# Redesigning a minibinder for a hydrogenase maturation protease

The target is a hydrogenase maturation protease from Caldithrix.

Target sequence: MIKIIGLGNALRGDDCVGLHILEGLRKAEFKRPVDIIEAGSDAFLLLEHLLAPEPLIIVDCAELGKEPGTFIKLRISEENLPEAAAGISLHGFSFAETYQMARKMGSSPNCTVFGIQPKSIEFNSDLSFEVKRNIPLIIDAIVEEVNAYEPEKDSDH

Starting binder: NDDDDDDEAELEELKKRLIELLRAIMKDDLDVDDAMKTAEEFFETLAQIVKVMKEEGIKDKAHKRVLKALKKFGEGKKRKVIEEALQ

Predicted structure:
């Protein structure tokens, strides 16, 4: 069962975008069962899922150097993790750091990140219009990823 | 029950502390004495988490998997620190 994990801080503007996307995903139709998990800024909860064998989709804001509301999809690997670390998790909690914790503990997480470019993550700011208007497009992209998912045959061996 | 609220807050603080200790261990920039002290606090924090979980009746399989992986990692790191100190 694929797990969709939303990260972010509700008190910091567009840093809560992952949580808003989860709200939309709970109403979406999927071709297969999903588990939708609001991890927020809970590193221990994220680590629990990174140590589990299920495939993960992570939804978080990321500094991409792009227009606000732009998003990327990135399959995480050790080769691209330093670049992902530079862009993902613009607050004290870091996805990349927690991913490395899981790796050091012997996990090989199957993890895809949807990173959304924020406009502002200032304390007590609301979700920006530019980010908010793109949420439906991002939800559609995540649903497509879930529906098109094919288990890797090599991971069985 | 007043104990439920206190136990939930205590468990969350212990989890945060455990992550902080894990970060310190993973930086791998501590001298031998500080590395050993950090590892000891890590195991003490793990033990406290297990104790609180037993008191609350938490038997979640995911928690057990995490705690087992963390214990194994901490034991491996402690062994590595000792081996390096003996060289």
């Amino acid at each position: 069962m694929i797990k969709i994990i939303g990260l972010g801080n509700a008190l910091r503007g567009d840093d809560c975008v992952g949580l808003h996307i989860l709200e939309g995903l709970r109403k979406a139709e999927f071709k297969r069962p999903v588990d939708i998990i609001e991890a927020g800024s809970d590193a221990f909860l994220l680590l629990e899922h990174l140590l589990a064998p299920e495939p993960l989709i992570i939804v978080d804001c990321a500094e991409l150097g792009k227009e606000p509301g732009t998003f990327i999809k990135l399959r995480i690997s050790e080769e691209n993790l330093p670049e992902a670390a530079a862009g993902i998790s613009l607050h004290g909690f870091s996805f990349a750091e927690t991913y490395q914790m899981a790796r050091k503990m012997g996990s090989s997480p199957n993890c895809t990140v949807f990173g959304i470019q924020p406009k502002s993550i200032e304390f007590n700011s609301d979700l920006s219009f530019e980010v908010k208007r793109n949420i439906p497009l991002i939800i559609d992209a995540i649903v497509e990823e879930v529906n098109a998912y094919e288990p890797e045959k090599d991971s069985d061996h | 029950n007043d104990d439920d609220d206190d136990d939930e807050a205590e468990l969350e603080e212990l989890k945060k502390r455990l992550i902080e200790l894990l970060r310190a261990i993973m930086k791998d920039d501590l001298d031998v004495d500080d590395a050993m002290k950090t590892a000891e606090e890590f195991f003490e924090t793990l033990a406290q988490i297990v104790k609180v979980m037993k008191e609350e009746g938490i038997k979640d399989k995911a928690h057990k998997r995490v705690l087992k992986a963390l214990k194994k990692f901490g034991e491996g790191k402690k062994r590595k620190v000792i081996e390096e100190a003996l060289q």

All structures and effects on binding here are computed predictions, presumably reasonable but not measured.

## I19M + L70M

Binder Ile19, in helix 1, rests against target Ala43, Phe44 and Met101, while Leu70, in helix 3, meets target Met105. What happens when both become methionine?

Predicted affinity is higher, and this mutant becomes the reference, the design on which further swaps are made. Both positions keep their partners, with Met19 adding target Leu47 and Met70 adding target Phe44. Longer, flexible chains probably fit this hydrophobic patch better, though neither swap can be credited alone.

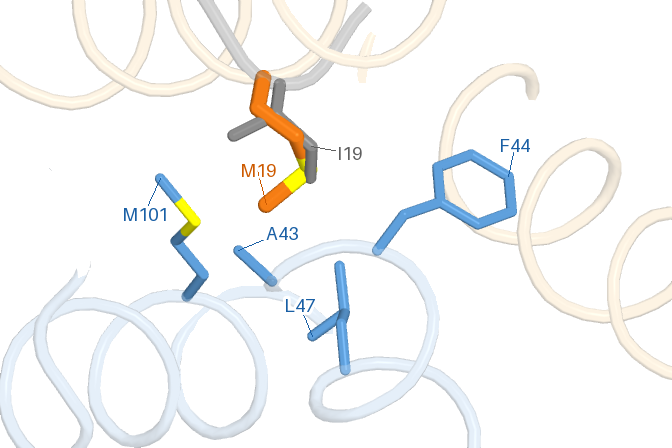
I19M, with the old side chain gray, the new one orange, and target Ala43, Phe44, Leu47 and Met101 blue. Only one of the repeated predictions is pictured each time, with dashes for its possible hydrogen bonds; the text follows the consensus of the predictions, so the two can differ.

## M70N + F73W

In binder helix 3, Met70 touches target Phe44 and Met105, and Phe73 lies against target Lys104 and Met105. How do asparagine and tryptophan fare here?

The mutant has far lower predicted affinity and cannot be placed reliably on the target. Asparagine may be too polar for the patch, or tryptophan too bulky.

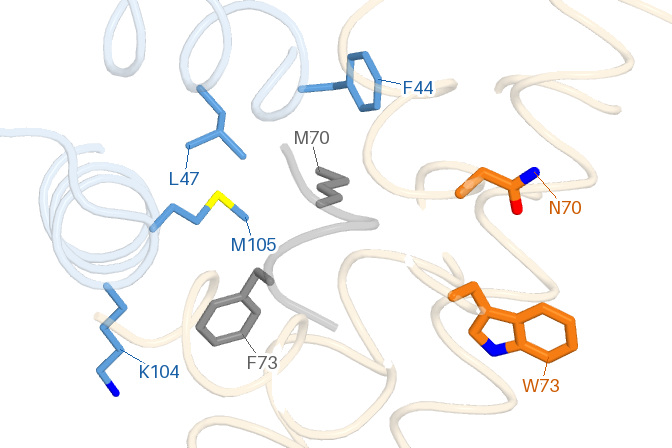
M70N + F73W overlaid on the reference pose, with target Phe44, Leu47, Lys104 and Met105.

## L22S + L67H + F73I

Binder Leu22, in helix 1, contacts target Met101 and Met105. In helix 3, Leu67 meets target Phe44, and Phe73 meets target Lys104 and Met105. What follows from replacing all three?

Predicted affinity is much lower, and no dependable complex emerges. Polar groups among hydrophobic neighbors could be responsible, as could the missing aromatic ring.

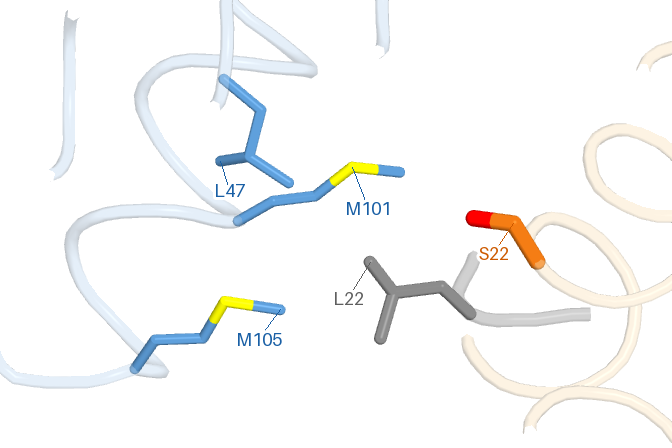
L22S overlaid on the reference pose, with target Leu47, Met101 and Met105.

## K15Q + M70F + F73H

Binder Lys15, in helix 1, leans on target Phe44. Binder Met70 and Phe73 together cover target Phe44, Lys104 and Met105. What do glutamine, phenylalanine and histidine do in their places?

They leave predicted affinity far lower and the binder's position uncertain. A rigid ring may fit poorly at 70, and histidine offers less hydrophobic surface at 73, but losing the lysine could also matter.

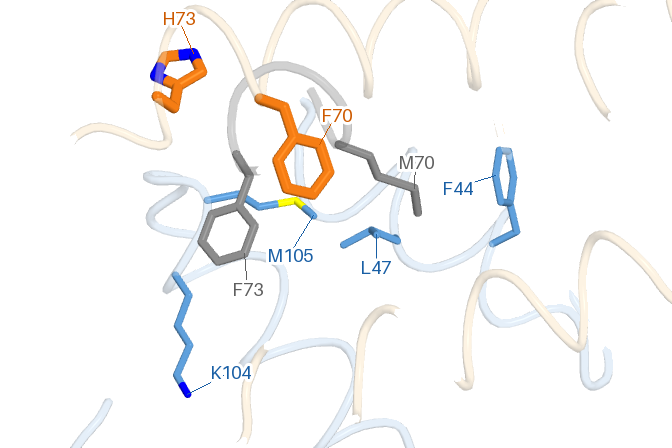
M70F + F73H overlaid on the reference pose, with target Phe44, Leu47, Lys104 and Met105.

## L18W + L67I

Binder Leu18, in helix 1, only grazes target Phe44, whereas binder Leu67 sits against it. What comes of enlarging the first and moving the branch point of the second?

Predicted affinity comes out higher, making this the reference. Trp18 lies against target Phe44 and Leu47, while Ile67 merely brushes target Glu48. Binder Leu46 and Ile49, in helix 2, now reach target Phe44, and binder His63 gains a hydrogen bond to target Glu48. A like-charge pairing of binder Glu12 with target Asp42 also disappears. The broad indole plausibly fills out the hydrophobic contact, although its effect is not isolated.

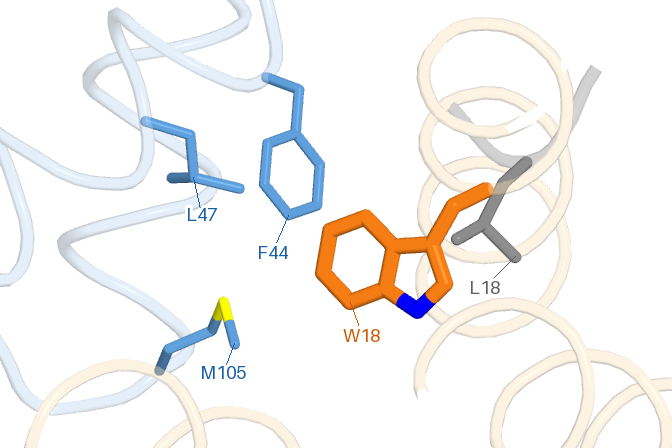
L18W beside target Phe44, Leu47 and Met105.

## A69K

Binder Ala69, in helix 3, scarcely reaches target Met105. What difference does a long lysine make?

This swap gives higher predicted affinity and joins the reference. Lys69 donates a hydrogen bond to the backbone of target Leu51, which alanine's side chain cannot do. That bond likely outweighs the lost contact between binder Met70 and target Met105.

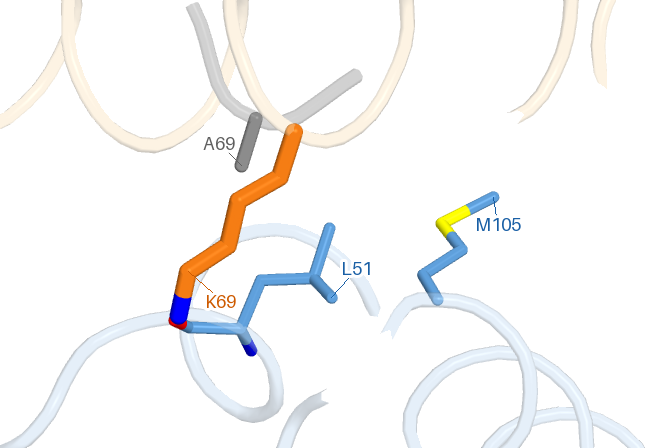
A69K beside target Leu51 and Met105.

## W18R + E20R + R23E

Along binder helix 1, Trp18 covers target Phe44 and Leu47, and Glu20 skims target Phe93. Binder Arg23 touches that same ring and forms a salt bridge with target Glu97. How does rearranging the charges play out?

Predicted affinity is far lower, and the binder shifts. Arg18 retains only target Phe44, Arg20 and Glu23 make no lasting contact, and binder Lys15 loses a salt bridge to target Asp42. Likely causes include a charge on the hydrophobic patch and repulsion between binder Glu23 and target Glu97.

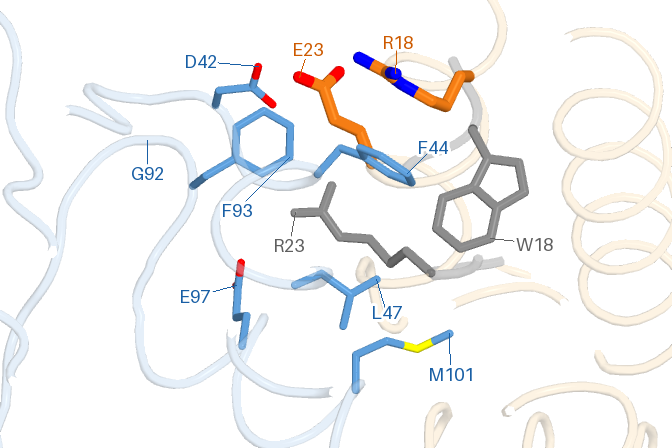
W18R + R23E with target Asp42, Phe44, Leu47, Phe93 and Glu97.

## L22A + K64E + V66A

Binder Leu22 contacts target Met101 and Met105. In helix 3, Lys64 has no regular target partner, while Val66 touches target Glu48, Leu51 and Ala52. What results from two alanines and a charge reversal?

The result is higher predicted affinity, and all three swaps enter the reference. Ala66 keeps target Glu48 and Leu51, while Ala22 and Glu64 have no stable target contact. These contacts do not explain the gain, though smaller side chains might let the helices settle closer.

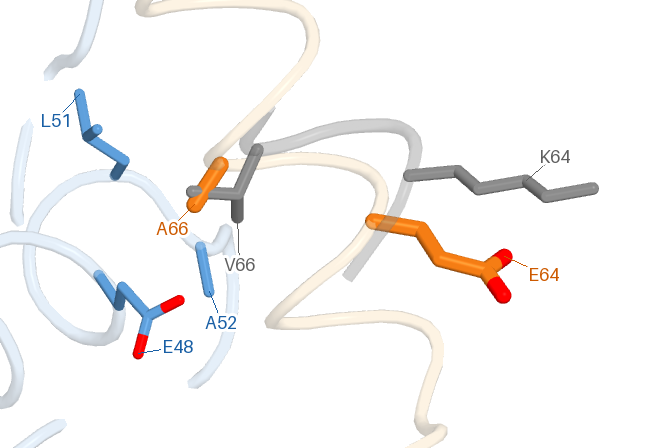
K64E + V66A with target Glu48, Leu51 and Ala52.

## M70Y + F73L

Binder Met70 now nestles among target Phe44, Leu47 and Leu51, and Phe73 still meets target Lys104 and Met105. What if position 70 gains a ring and 73 loses one?

Predicted affinity ends up much lower, with no trustworthy placement. Tyrosine may crowd the space methionine fills, or leucine may substitute poorly for a flat ring.

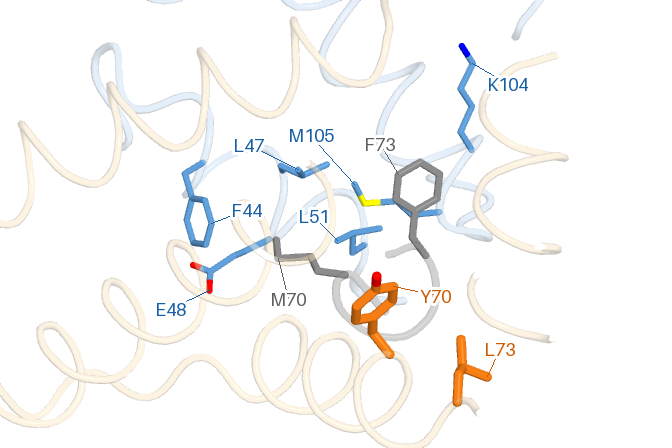
M70Y + F73L overlaid on the reference pose, with target Phe44, Leu47, Leu51, Lys104 and Met105.

## A39I + H63V

Binder Ala39, in helix 2, makes no consistent target contact, while His63, in helix 3, hydrogen-bonds to target Glu48. How do two branched hydrophobic residues compare?

Their predicted affinity is far lower, and the docking is unresolved. Valine's side chain cannot supply the hydrogen bond, which may be the cause, but isoleucine could also disturb the binder's own packing.

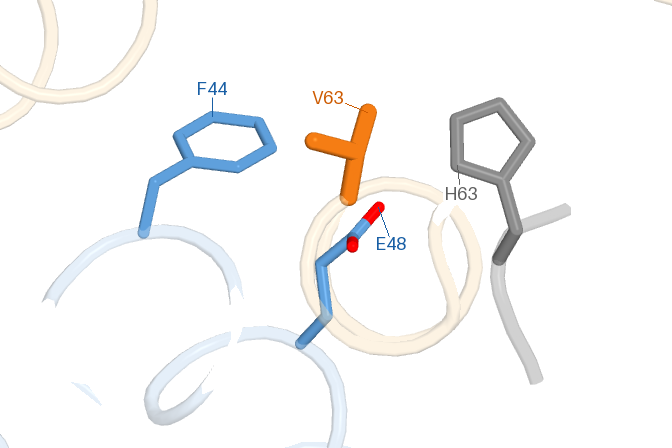
H63V overlaid on the reference pose, with target Phe44 and Glu48.

## I67M + F73N

Binder Ile67 lightly touches target Phe44 and Glu48, and Phe73 rests on target Lys104 and Met105. What is the effect of methionine and asparagine?

Predicted affinity is far lower, without a convincing bound arrangement. Every mutant so far that replaces Phe73 behaves this way, suggesting that its ring matters, although each carries other swaps too.

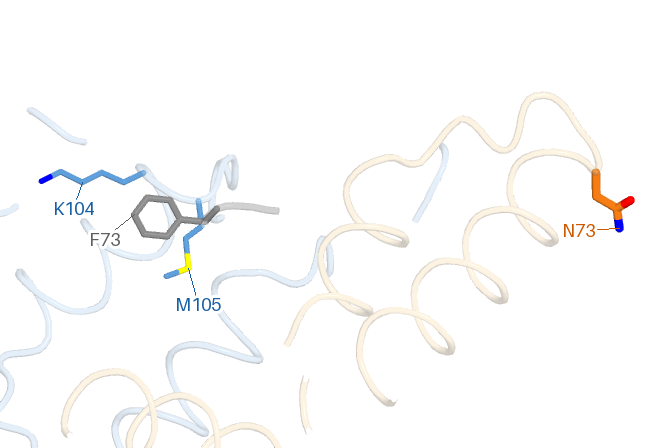
F73N overlaid on the reference pose, with target Lys104 and Met105.

## W18N + R65K + K69R

Binder Trp18 spans target Phe44, Leu47 and Met105. In helix 3, Arg65 touches target Pro53 and forms a salt bridge with target Glu54, while Lys69 bonds to the target's Leu51 backbone. What if tryptophan becomes asparagine and the basic residues trade places?

This combination has much lower predicted affinity and no reliable placement. Losing the indole's hydrophobic surface is a plausible cause, though arginine might also fit poorly at 69.

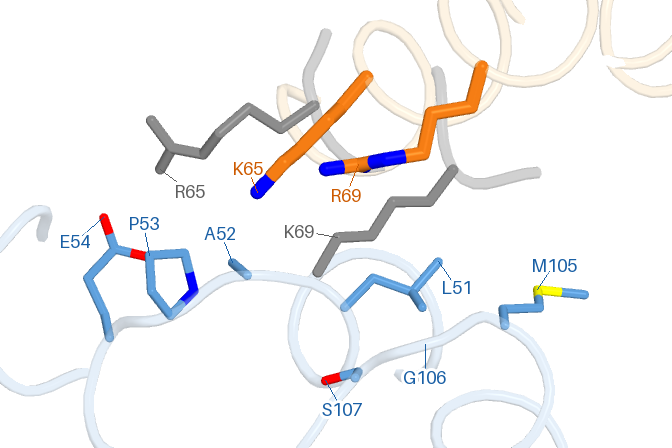
R65K + K69R overlaid on the reference pose, with target Leu51, Pro53, Glu54 and Met105.

## M26R

Binder Met26, in helix 1, lies against target Met101, Lys104 and Met105. How does arginine, also long but charged, perform?

Predicted affinity is far lower. Arg26 keeps target Met101 and Lys104 but loses Met105, and binder Arg23 loses its hydrogen bond to the target's Gly92 backbone. A positive charge probably sits badly beside methionines and a lysine.

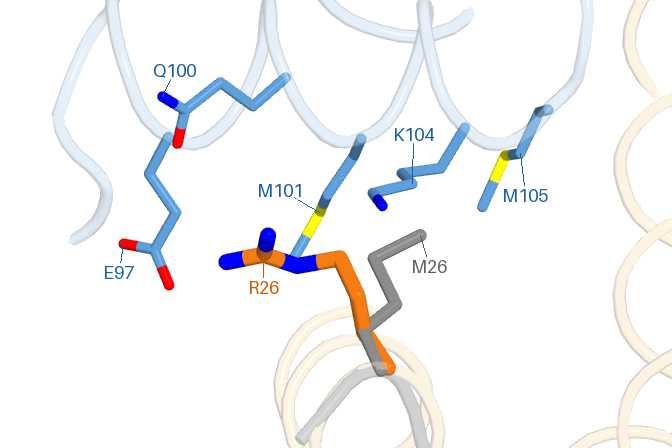
M26R with target Glu97, Gln100, Met101, Lys104 and Met105.

## R65A

Binder Arg65 contacts target Pro53 and pairs with target Glu54. What happens when it is trimmed to alanine?

Predicted affinity is about the same, so the reference stays. Ala65 holds neither contact, suggesting that the salt bridge adds little, perhaps because water competes for both charges.

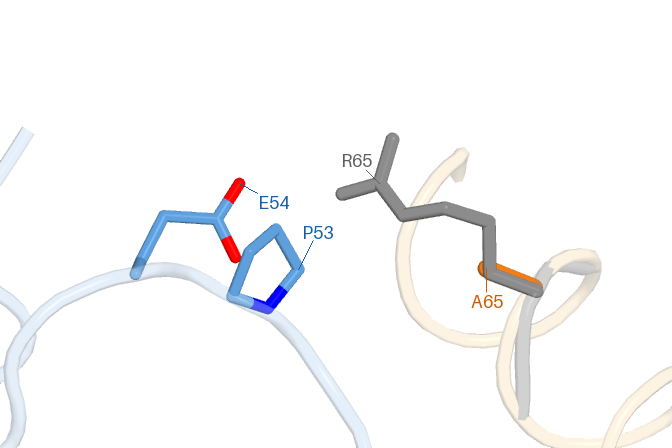
R65A beside target Pro53 and Glu54.

## K16T + I67L

Binder Lys16, in helix 1, has no persistent target partner, and Ile67 grazes target Phe44 and Glu48. What do threonine and a return to leucine bring?

They leave predicted affinity essentially unchanged and are not kept. Thr16 just brushes target Phe93, and Leu67 makes no lasting contact. Both positions appear peripheral in this design.

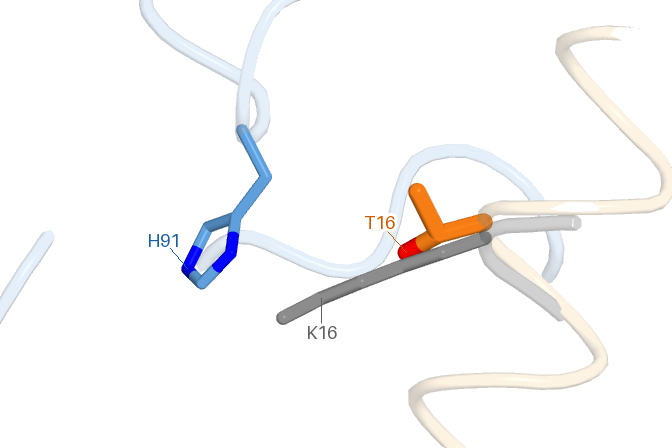
K16T with target His91.

## R65K

Binder Arg65 engages target Pro53 and Glu54. What does lysine do here as the only swap?

Predicted affinity stays roughly level, and the reference keeps arginine. Lys65 loses both contacts despite retaining the charge. This suggests that the large loss with W18N + R65K + K69R comes from one or both of the other swaps.

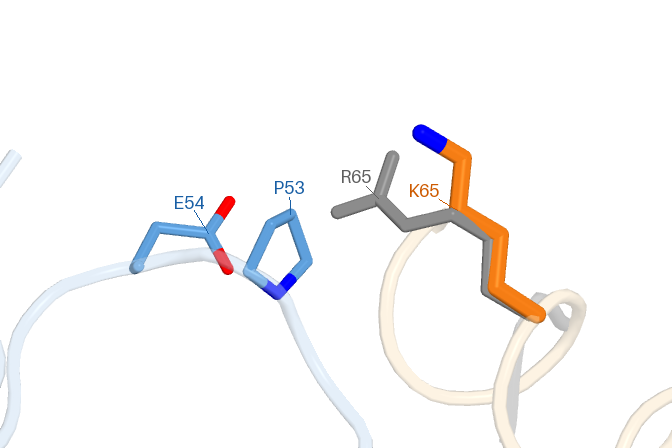
R65K beside target Pro53 and Glu54.

## L18W + I19M + L22A + K64E + V66A + L67I + A69K + L70M

The best design overall carries these swaps, and its predicted affinity is far higher than the starting binder's.

Final binder: NDDDDDDEAELEELKKRWMELARAIMKDDLDVDDAMKTAEEFFETLAQIVKVMKEEGIKDKAHERAIKKMKKFGEGKKRKVIEEALQ

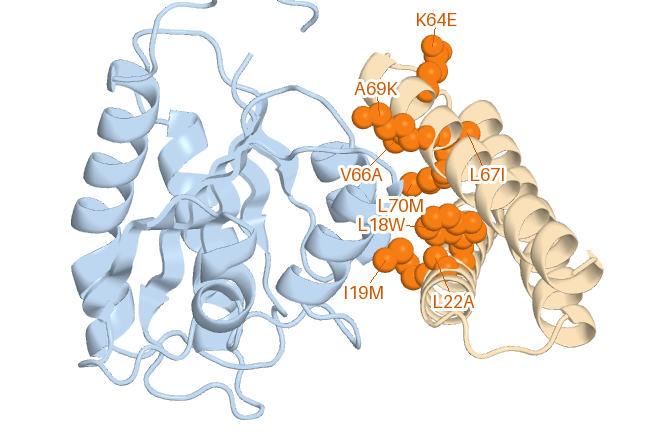
The whole final complex, with the target pale blue, the binder pale orange, and side chains that differ from the start as orange spheres.

The predictions favor hydrophobic cover over target Phe44, Leu47, Leu51, Met101 and Met105. The binder supplies it with a broad aromatic at 18, flexible methionines at 19, 26 and 70, and phenylalanine at 73, supported by Leu46 and Ile49. Alanine suffices at 22 and 66.

Around this patch, the favored design has polar partners: binder Lys15 for target Asp42, Arg23 for target Glu97 and the Gly92 backbone, His63 for target Glu48, and Lys69 for the target's Leu51 backbone. Of these, only Lys69 is tested alone. Binder position 65 accepts arginine, lysine or alanine.

The clearest thing to avoid is arginine at binder position 26. On the less direct evidence of combined swaps, the predictions also disfavor replacing Phe73 or His63, reversing the charge at 23, placing polar residues at 18, and putting asparagine or an aromatic ring at 70.